A binder for this site on the 4a-hydroxytetrahydrobiopterin dehydratase from Thermoactinomycetaceae faced a mixed chemical problem. The surface is largely helical, with arginines and glutamates interspersed among hydrophobic side chains, so an antibody Fv had to accommodate both signs of charge alongside nonpolar patches. All structures and binding outcomes here were predicted by computation, and none was measured.

Target sequence: MKLSRREIENTLARFPGWRWENEALVKTFSFPAYMDGVHFAVRVAEEAERHDHHPDMLISYRNVTVTCTTHDTGGVTQRDVALIERIEQLMQS

Starting Fv: VH: EVQLVQSGAEVKKPGESLKISCKGSGYNFAISFIGWVRQMPGKGLEWMGIIDPFDSDTRYSPSFQGQVTISADKSISTAYLQWSSLKASDTAMYYCARLNRLKNAYEFWGQGTLVTVSS VL: DIVMTQSPDSLAVSLGERATINCKSSQSEELRPLLSHFLAWYQQKPGQPPKLLIYWGSTRASGVPDRFSGSGSGTDFTLTISSLQAEDVAVYYCQQLLLLLATFGQGTKVEIK

Computed backbone of the complex, before any changes:
Amino acid sequence: MKLSRREIENTLARFPGWRWENEALVKTFSFPAYMDGVHFAVRVAEEAERHDHHPDMLISYRNVTVTCTTHDTGGVTQRDVALIERIEQLMQS
Amino acid sequence: EVQLVQSGAEVKKPGESLKISCKGSGYNFAISFIGWVRQMPGKGLEWMGIIDPFDSDTRYSPSFQGQVTISADKSISTAYLQWSSLKASDTAMYYCARLNRLKNAYEFWGQGTLVTVSS
Amino acid sequence: DIVMTQSPDSLAVSLGERATINCKSSQSEELRPLLSHFLAWYQQKPGQPPKLLIYWGSTRASGVPDRFSGSGSGTDFTLTISSLQAEDVAVYYCQQLLLLLATFGQGTKVEIK
């Protein structure tokens, strides 16, 4: 079920650096080296496979931009929130 | 300081149950995967399985599926490895280890728990 | 099931000489260009738990001396100790970890000749 504006605002308050853009949750992660970003992207892909919910990822030099949305709803759902929580846990370990 | 402290050595008879523990400190246990590794006397390392304490998602090596139970209680920062009925062939050293997800490797290890199963 | 096969099973090397340990994965050839990025090496000294040496195939863990290096291509991987020291006497294990499933090699014992 697509989240309301209020629910999205609450989500953004929990996850610094994420923004609501074009019906998606988006964050750019920066790394000291290109290959650090590639390894991060692989870990995100593994989480996506575990949860059967896949973000778009753009690797631009030392940056990885992750874009999470639920295509068949046209916006952000609780599945996107759950995925970004897992992605943030990767950065904390 | 990241530490994994395992429960003490065990001497058991075949057919007895056993649950050994691994307590983590110095990091956020609830979001950090814990793996278990067996080392039989004079033998190499064997990966047994892994648990995500966050949601209890658990994966086993095919060799250990159905032979042991891996669990965690994140309220006390503790992971467990458990047998319902020990065999003499379960005699081994058992290690827990914390997976560093980004490095994709086991970076921190417990001191080991020696389990001896004999008649 | 993935099998990781190390060679040799044991190795005796003079102090200051090069030690080379090989590891081979049974993983599908379709993944072979990337497999080194899922490979780690561990050192285990007698009576101690294992210690991480190398991750991502070639990156040294914190505190690991420069004499340790990892390399590989395809399904074949190598740990090299460029100038063996007395404290390097240990058993060395490779490990592939893919999609949270790990497999260790059988180990290679390194001794002073």

The prefixes H: and L: mark the binder's heavy and light chains, numbered sequentially rather than by an antibody scheme, and unprefixed residues belong to the target. Each variant made one substitution in the incumbent, the best design up to that point.

## Variant 1: H:F33L

H:F33, in CDR-H1, lay against R50. When leucine was introduced there, predicted binding declined, and the starting design remained the incumbent. The leucine could not be placed with confidence, so the explanation is tentative: a flat aromatic ring may support an arginine better than a smaller, branched side chain does.

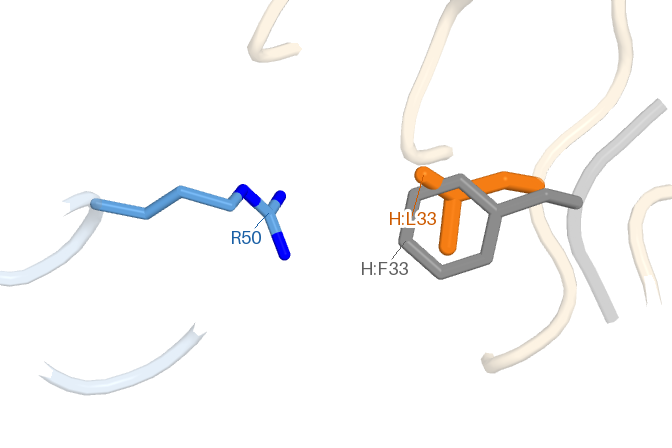
H:F33L beside R50, with the old side chain in gray, the new one in orange and the target in blue. Only one of the repeated predictions is pictured each time, with dashes for its possible hydrogen bonds; the text goes by what most predictions agree on, which may be fewer bonds.

## Variant 2: H:L102M

In CDR-H3, H:L102 sat against the hydrophobic cluster of F40, L90 and M91. Carrying methionine instead, the modelled complex appeared more stable, and this variant became the incumbent. The methionine contacted F40 and L90, while H:R59 gained packing against R50. The cluster supplied no new partner, so the benefit may have come from an unbranched, flexible chain fitting it more comfortably.

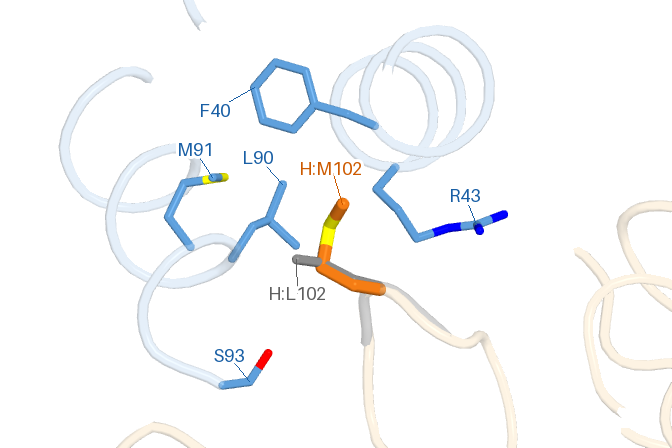
H:L102M with target residues F40, R43, L90, M91 and S93.

## Variant 3: H:D52Q

H:D52, in CDR-H2, formed salt bridges with R50 and R86. For the glutamine variant, expected binding was on par with the incumbent's, and the aspartate stayed. Glutamine hydrogen-bonded to both arginines and also reached Q89. Those neutral interactions apparently made up for the missing charge.

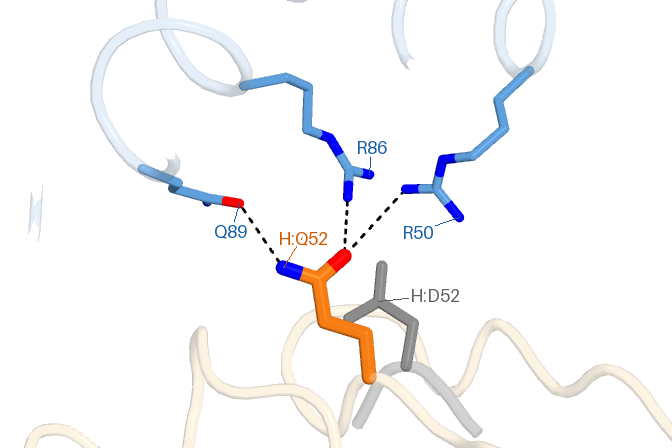
H:D52Q among target residues R50, R86 and Q89.

## Variant 4: L:H37S

The CDR-L1 histidine L:H37 rested against the target's H39 and hydrogen-bonded to it. The binder bearing serine here was predicted to outperform the incumbent by a wide margin, and took its place. Serine kept a hydrogen bond to H39, touched V42, and bonded to R43 through both side chain and backbone. Next door, L:F38 gained contact with E46, although H:F54 lost its packing with Q89 and H:R59 with R50. The small polar residue probably let the loop settle closer to the helix.

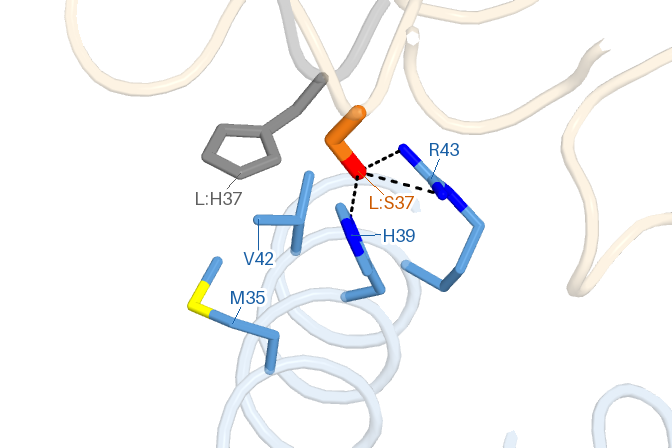
L:H37S with target residues M35, H39, V42 and R43.

## Variant 5: L:L98Y

L:L98, in CDR-L3, only grazed E46. When tyrosine was introduced, computed binding held steady, and the substitution was not kept. The larger ring made fuller contact with E46, but the salt bridge between H:D52 and R50 disappeared. The two changes may have cancelled, or neither mattered much.

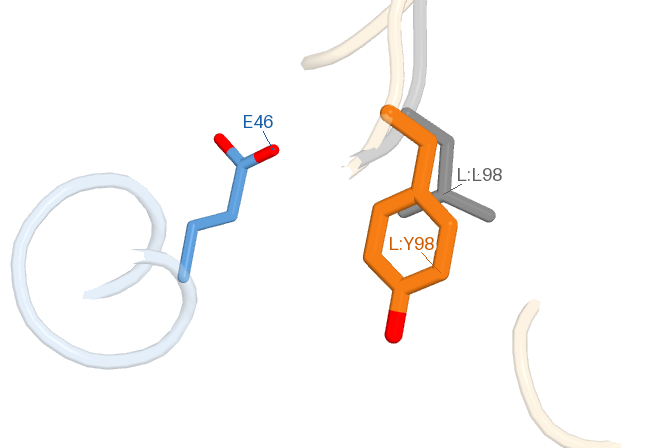
L:L98Y beside the target's E46.

## Variant 6: H:M102N

H:M102 lay against F40 and L90. With asparagine in its place, the predicted complex looked far less stable than the incumbent, so methionine was retained. Asparagine made only glancing contact with F40, R43 and L90, and L:F38 came away from E46. A short polar amide was presumably a poor match for a patch that both leucine and methionine could cover with nonpolar surface.

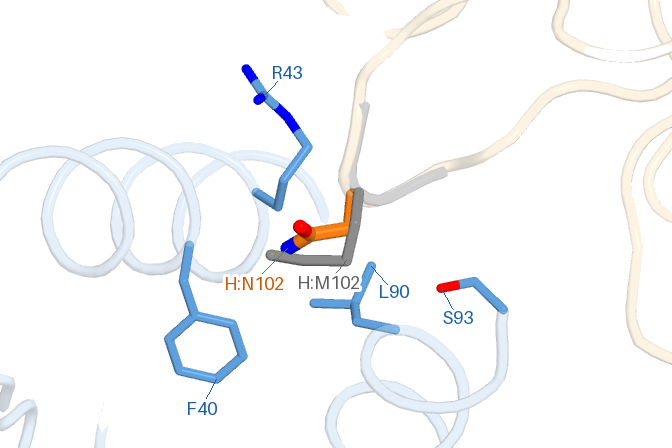
H:M102N with target residues F40, R43, L90 and S93.

## Variant 7: L:W56S

The indole of L:W56, in CDR-L2, covered D36 and H39. For the serine variant, binding was expected to be much weaker than the incumbent's, and tryptophan stayed. Serine scarcely reached H39, and L:S37 lost contact with V42. H:R101 also lost its salt bridge to E46 and moved away from R43. Removing the broad ring seems to have cost direct packing and disturbed other loops as well.

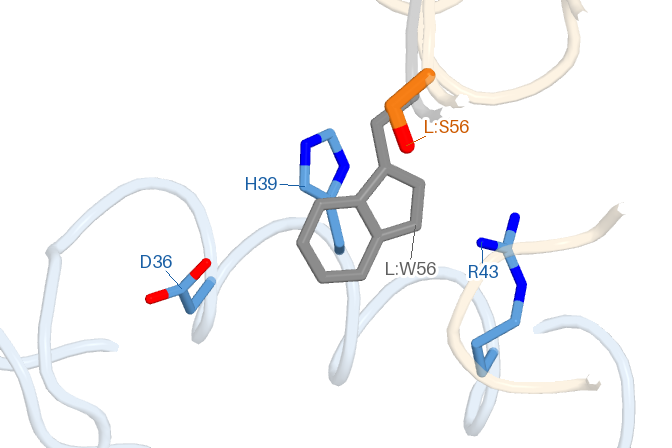
L:W56S with target residues D36, H39 and R43.

## Variant 8: L:S37I

L:S37 hydrogen-bonded to H39 and R43 and touched V42. The binder bearing isoleucine there underperformed the incumbent in the prediction and was set aside. Isoleucine leaned against H39 and V42 but made none of serine's hydrogen bonds. E46 lost its contacts with H:R101 and L:F38, while H:R59 regained packing with R50. Nonpolar contact apparently could not replace the polar network.

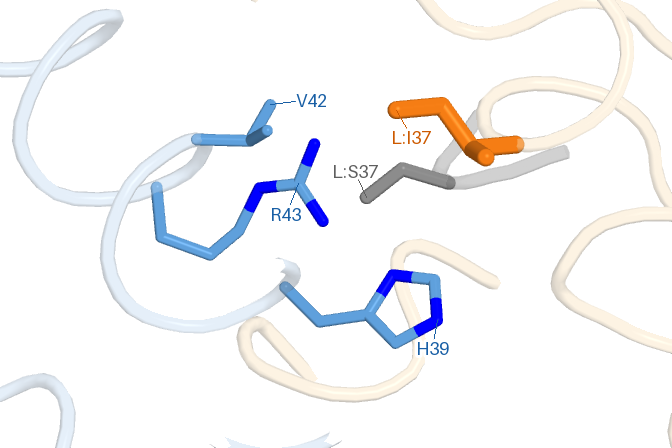
L:S37I among target residues H39, V42 and R43.

## Variant 9: L:F38K

In CDR-L1, L:F38 rested on V42 and E46. When lysine was introduced, modelled binding fell sharply, and the incumbent stood. Lysine formed no salt bridge with E46, merely brushing it and R43. E46 also lost its salt bridge with H:R101, which shifted away from R43, and its hydrogen bond to the L:L99 backbone. The likely trouble was an unpaired positive charge beside R43, in a space that had held a hydrophobic group.

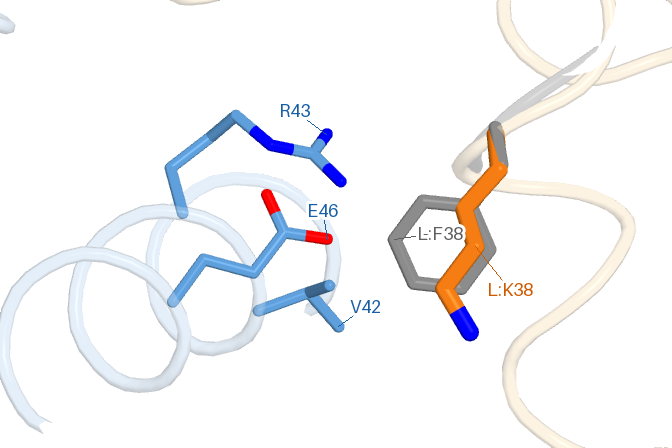
L:F38K with target residues V42, R43 and E46.

## Variant 10: H:D55G

H:D55, in CDR-H2, formed a salt bridge with R86. Carrying glycine there, the computed complex appeared about as stable as the incumbent, which was kept. The bridge was gone, and only a faint contact with R86 remained. Perhaps this ion pair added little because H:D52 already engaged the same arginine.

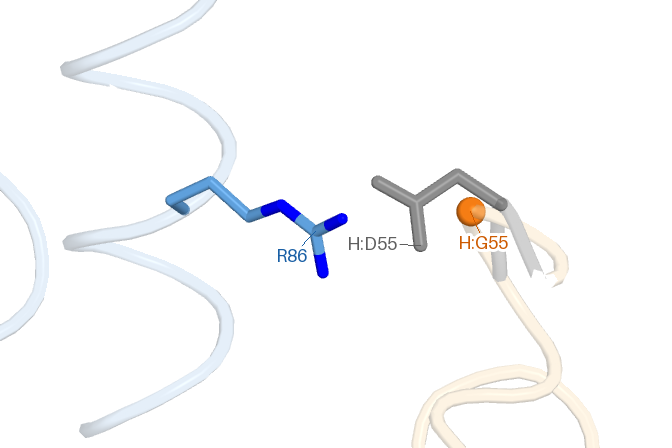
H:D55G beside the target's R86.

## Variant 11: H:D57Y

Further along that loop, H:D57 made a salt bridge with R50. For the tyrosine variant, expected binding was far weaker than the incumbent's, and the aspartate was retained. Tyrosine lay against R50 but could not balance its charge, and H:R59 no longer sat near it. In the incumbent, both H:R59 and H:R101 brought positive charge close to R50, so this carboxylate probably helped offset their repulsion.

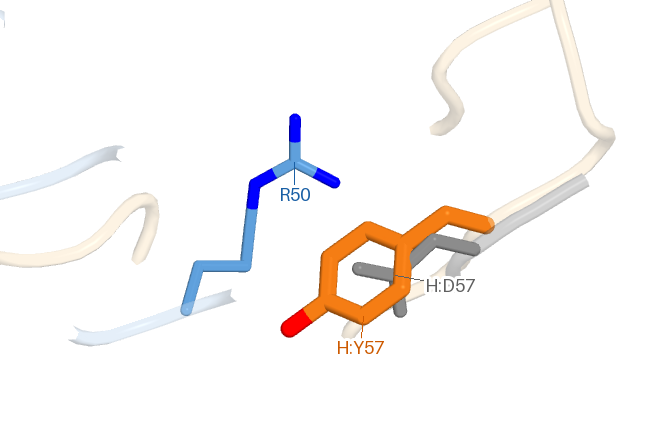
H:D57Y beside the target's R50.

## Variant 12: L:W56T

Threonine was next tried in place of L:W56, which spanned D36 and H39. The binder bearing it was predicted to fall far short of the incumbent and was dropped. Threonine kept contact with H39 but not D36. H:R101 again left E46 and R43, although H:M102 picked up M91. Together with the serine result, this suggested that a small side chain could not stand in for the indole's broad surface, even when it reached H39.

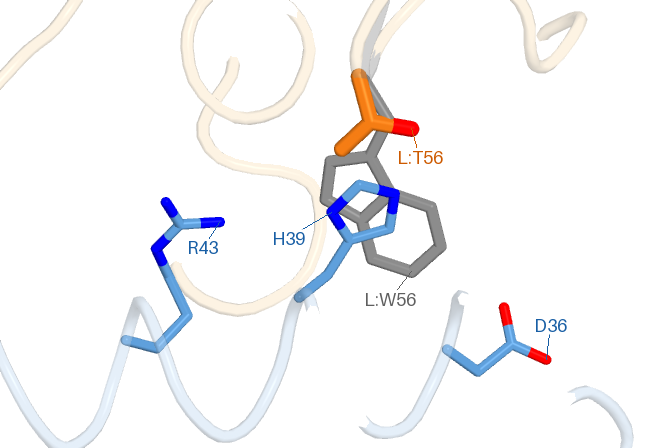
L:W56T with target residues D36, H39 and R43.

## Variant 13: H:F54A

The ring of H:F54, in CDR-H2, lay across E85 and R86. When it was trimmed to alanine, predicted binding declined, so phenylalanine stayed. Alanine made no consistent contact with the target. Glutamate and arginine have nonpolar stems beneath their charged tips, and the ring had probably been making use of that surface.

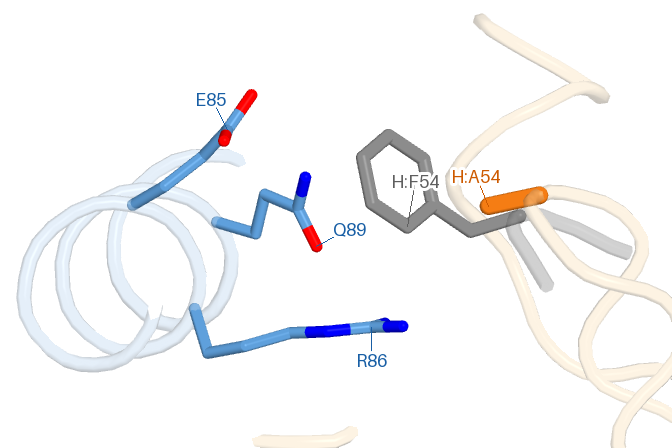
H:F54A with target residues E85, R86 and Q89.

## Variant 14: H:N100T

H:N100, in CDR-H3, just brushed S93, the last residue of the target sequence. Carrying threonine, the modelled complex appeared more stable, and the variant became the incumbent. Threonine itself made no more contact than asparagine had. However, H:R101 gained a backbone-to-backbone hydrogen bond with S93, H:I31 met S93, and H:F54 recovered Q89. H:R101 also gave up its salt bridge with E46 and its proximity to R43. The benefit was probably indirect, with the β-branched residue adjusting the loop's conformation.

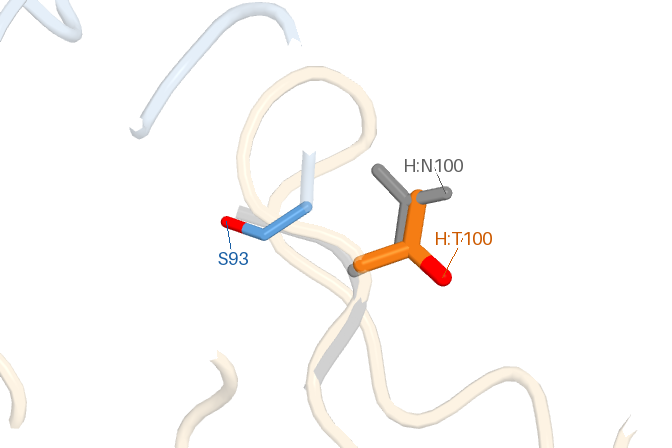
H:N100T beside the target's S93.

## Variant 15: H:F54D

H:F54 now contacted E85, R86 and Q89. For the aspartate variant, binding was expected to be much weaker than the incumbent's, and the ring was kept. Aspartate only skimmed R86 and formed no salt bridge. Like alanine, it sacrificed the packing, and it may have paid a further price for adding negative charge near E85 in an already acidic loop.

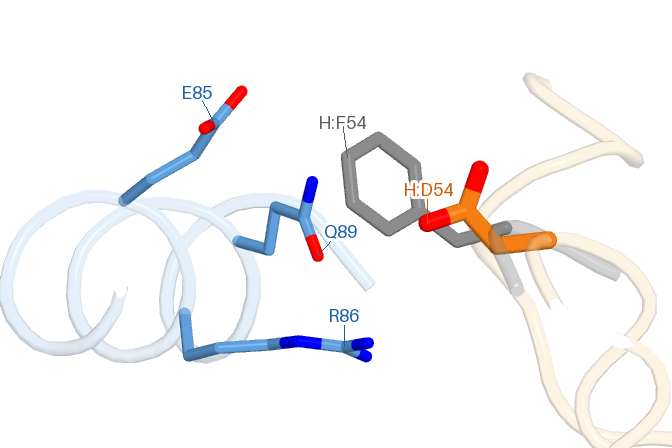
H:F54D with target residues E85, R86 and Q89.

## Variant 16: L:F38L

L:F38 still sat against V42 and E46. The binder bearing leucine there performed much like the incumbent in the prediction, and phenylalanine remained. Leucine made only light contact with V42, R43 and E46, but the surrounding interactions survived. Close aromatic packing thus seemed dispensable, which pointed to charge as the main problem with lysine.

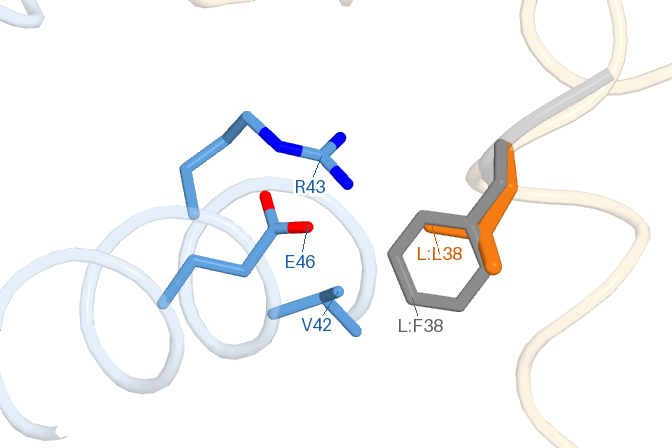
L:F38L with target residues V42, R43 and E46.

## Variant 17: L:S37P

L:S37 touched V42 and hydrogen-bonded to H39 and R43, the latter partly through its backbone. When proline was introduced, computed binding dropped steeply, and serine was retained. Proline contacted only H39. Packing was also lost between L:L34 and V42, L:W56 and D36, and H:M102 and M91. Proline has neither a hydroxyl nor a backbone NH, and its rigid ring may have distorted the loop besides removing the hydrogen bonds.

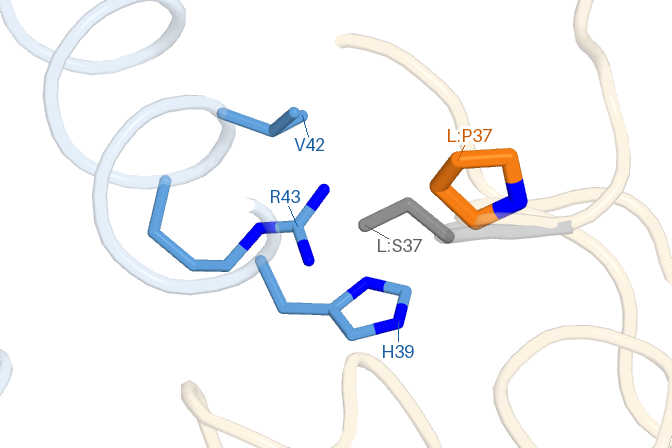
L:S37P among target residues H39, V42 and R43.

## The final design

The best design carried H:L102M, L:H37S and H:N100T. It was predicted to bind far better than the starting Fv, and its interface was modelled with confidence.

Final Fv: VH: EVQLVQSGAEVKKPGESLKISCKGSGYNFAISFIGWVRQMPGKGLEWMGIIDPFDSDTRYSPSFQGQVTISADKSISTAYLQWSSLKASDTAMYYCARLTRMKNAYEFWGQGTLVTVSS VL: DIVMTQSPDSLAVSLGERATINCKSSQSEELRPLLSSFLAWYQQKPGQPPKLLIYWGSTRASGVPDRFSGSGSGTDFTLTISSLQAEDVAVYYCQQLLLLLATFGQGTKVEIK

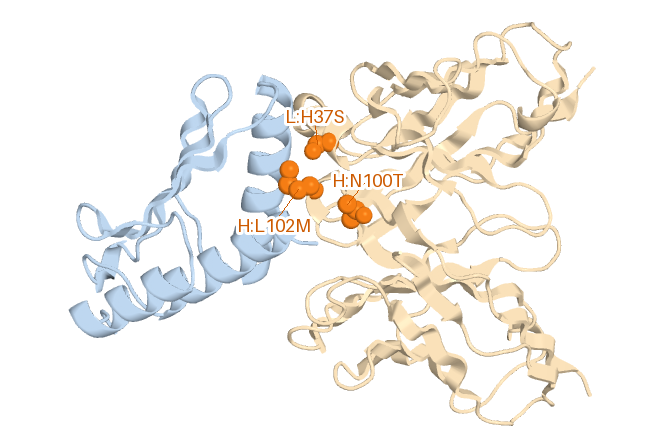
The final complex, with the target in pale blue, the binder in pale orange and the side chains that differ from the start as orange spheres.

## What this target wants

On the light chain, the predictions favored a small hydrogen-bonding residue at L:37, facing H39 and R43, where serine gave the largest gain and beat histidine, isoleucine and proline. They favored a broad aromatic at L:56 over D36 and H39, and a hydrophobic residue at L:38, either phenylalanine or leucine.

On the heavy chain, they favored a flexible nonpolar side chain at H:102 against F40, L90 and M91, and aromatic rings at H:33 and H:54 against R50 and R86, respectively. Threonine was preferred at H:100, probably for its effect on neighbouring contacts. The salt bridges appeared unequal in value: aspartate at H:57 was strongly preferred to tyrosine opposite R50, whereas H:52 tolerated glutamine and H:55 glycine, each tested separately.

The predictions argued against shrinking the rings at H:33, H:54 and L:56, putting a short polar residue at H:102, or removing the hydrogen bonds at L:37. They also disfavored trading a hydrophobic contact for a charge simply because an opposite charge lay nearby. At both L:38 and H:54 the target presented a like charge as well, and the new side chain formed no salt bridge.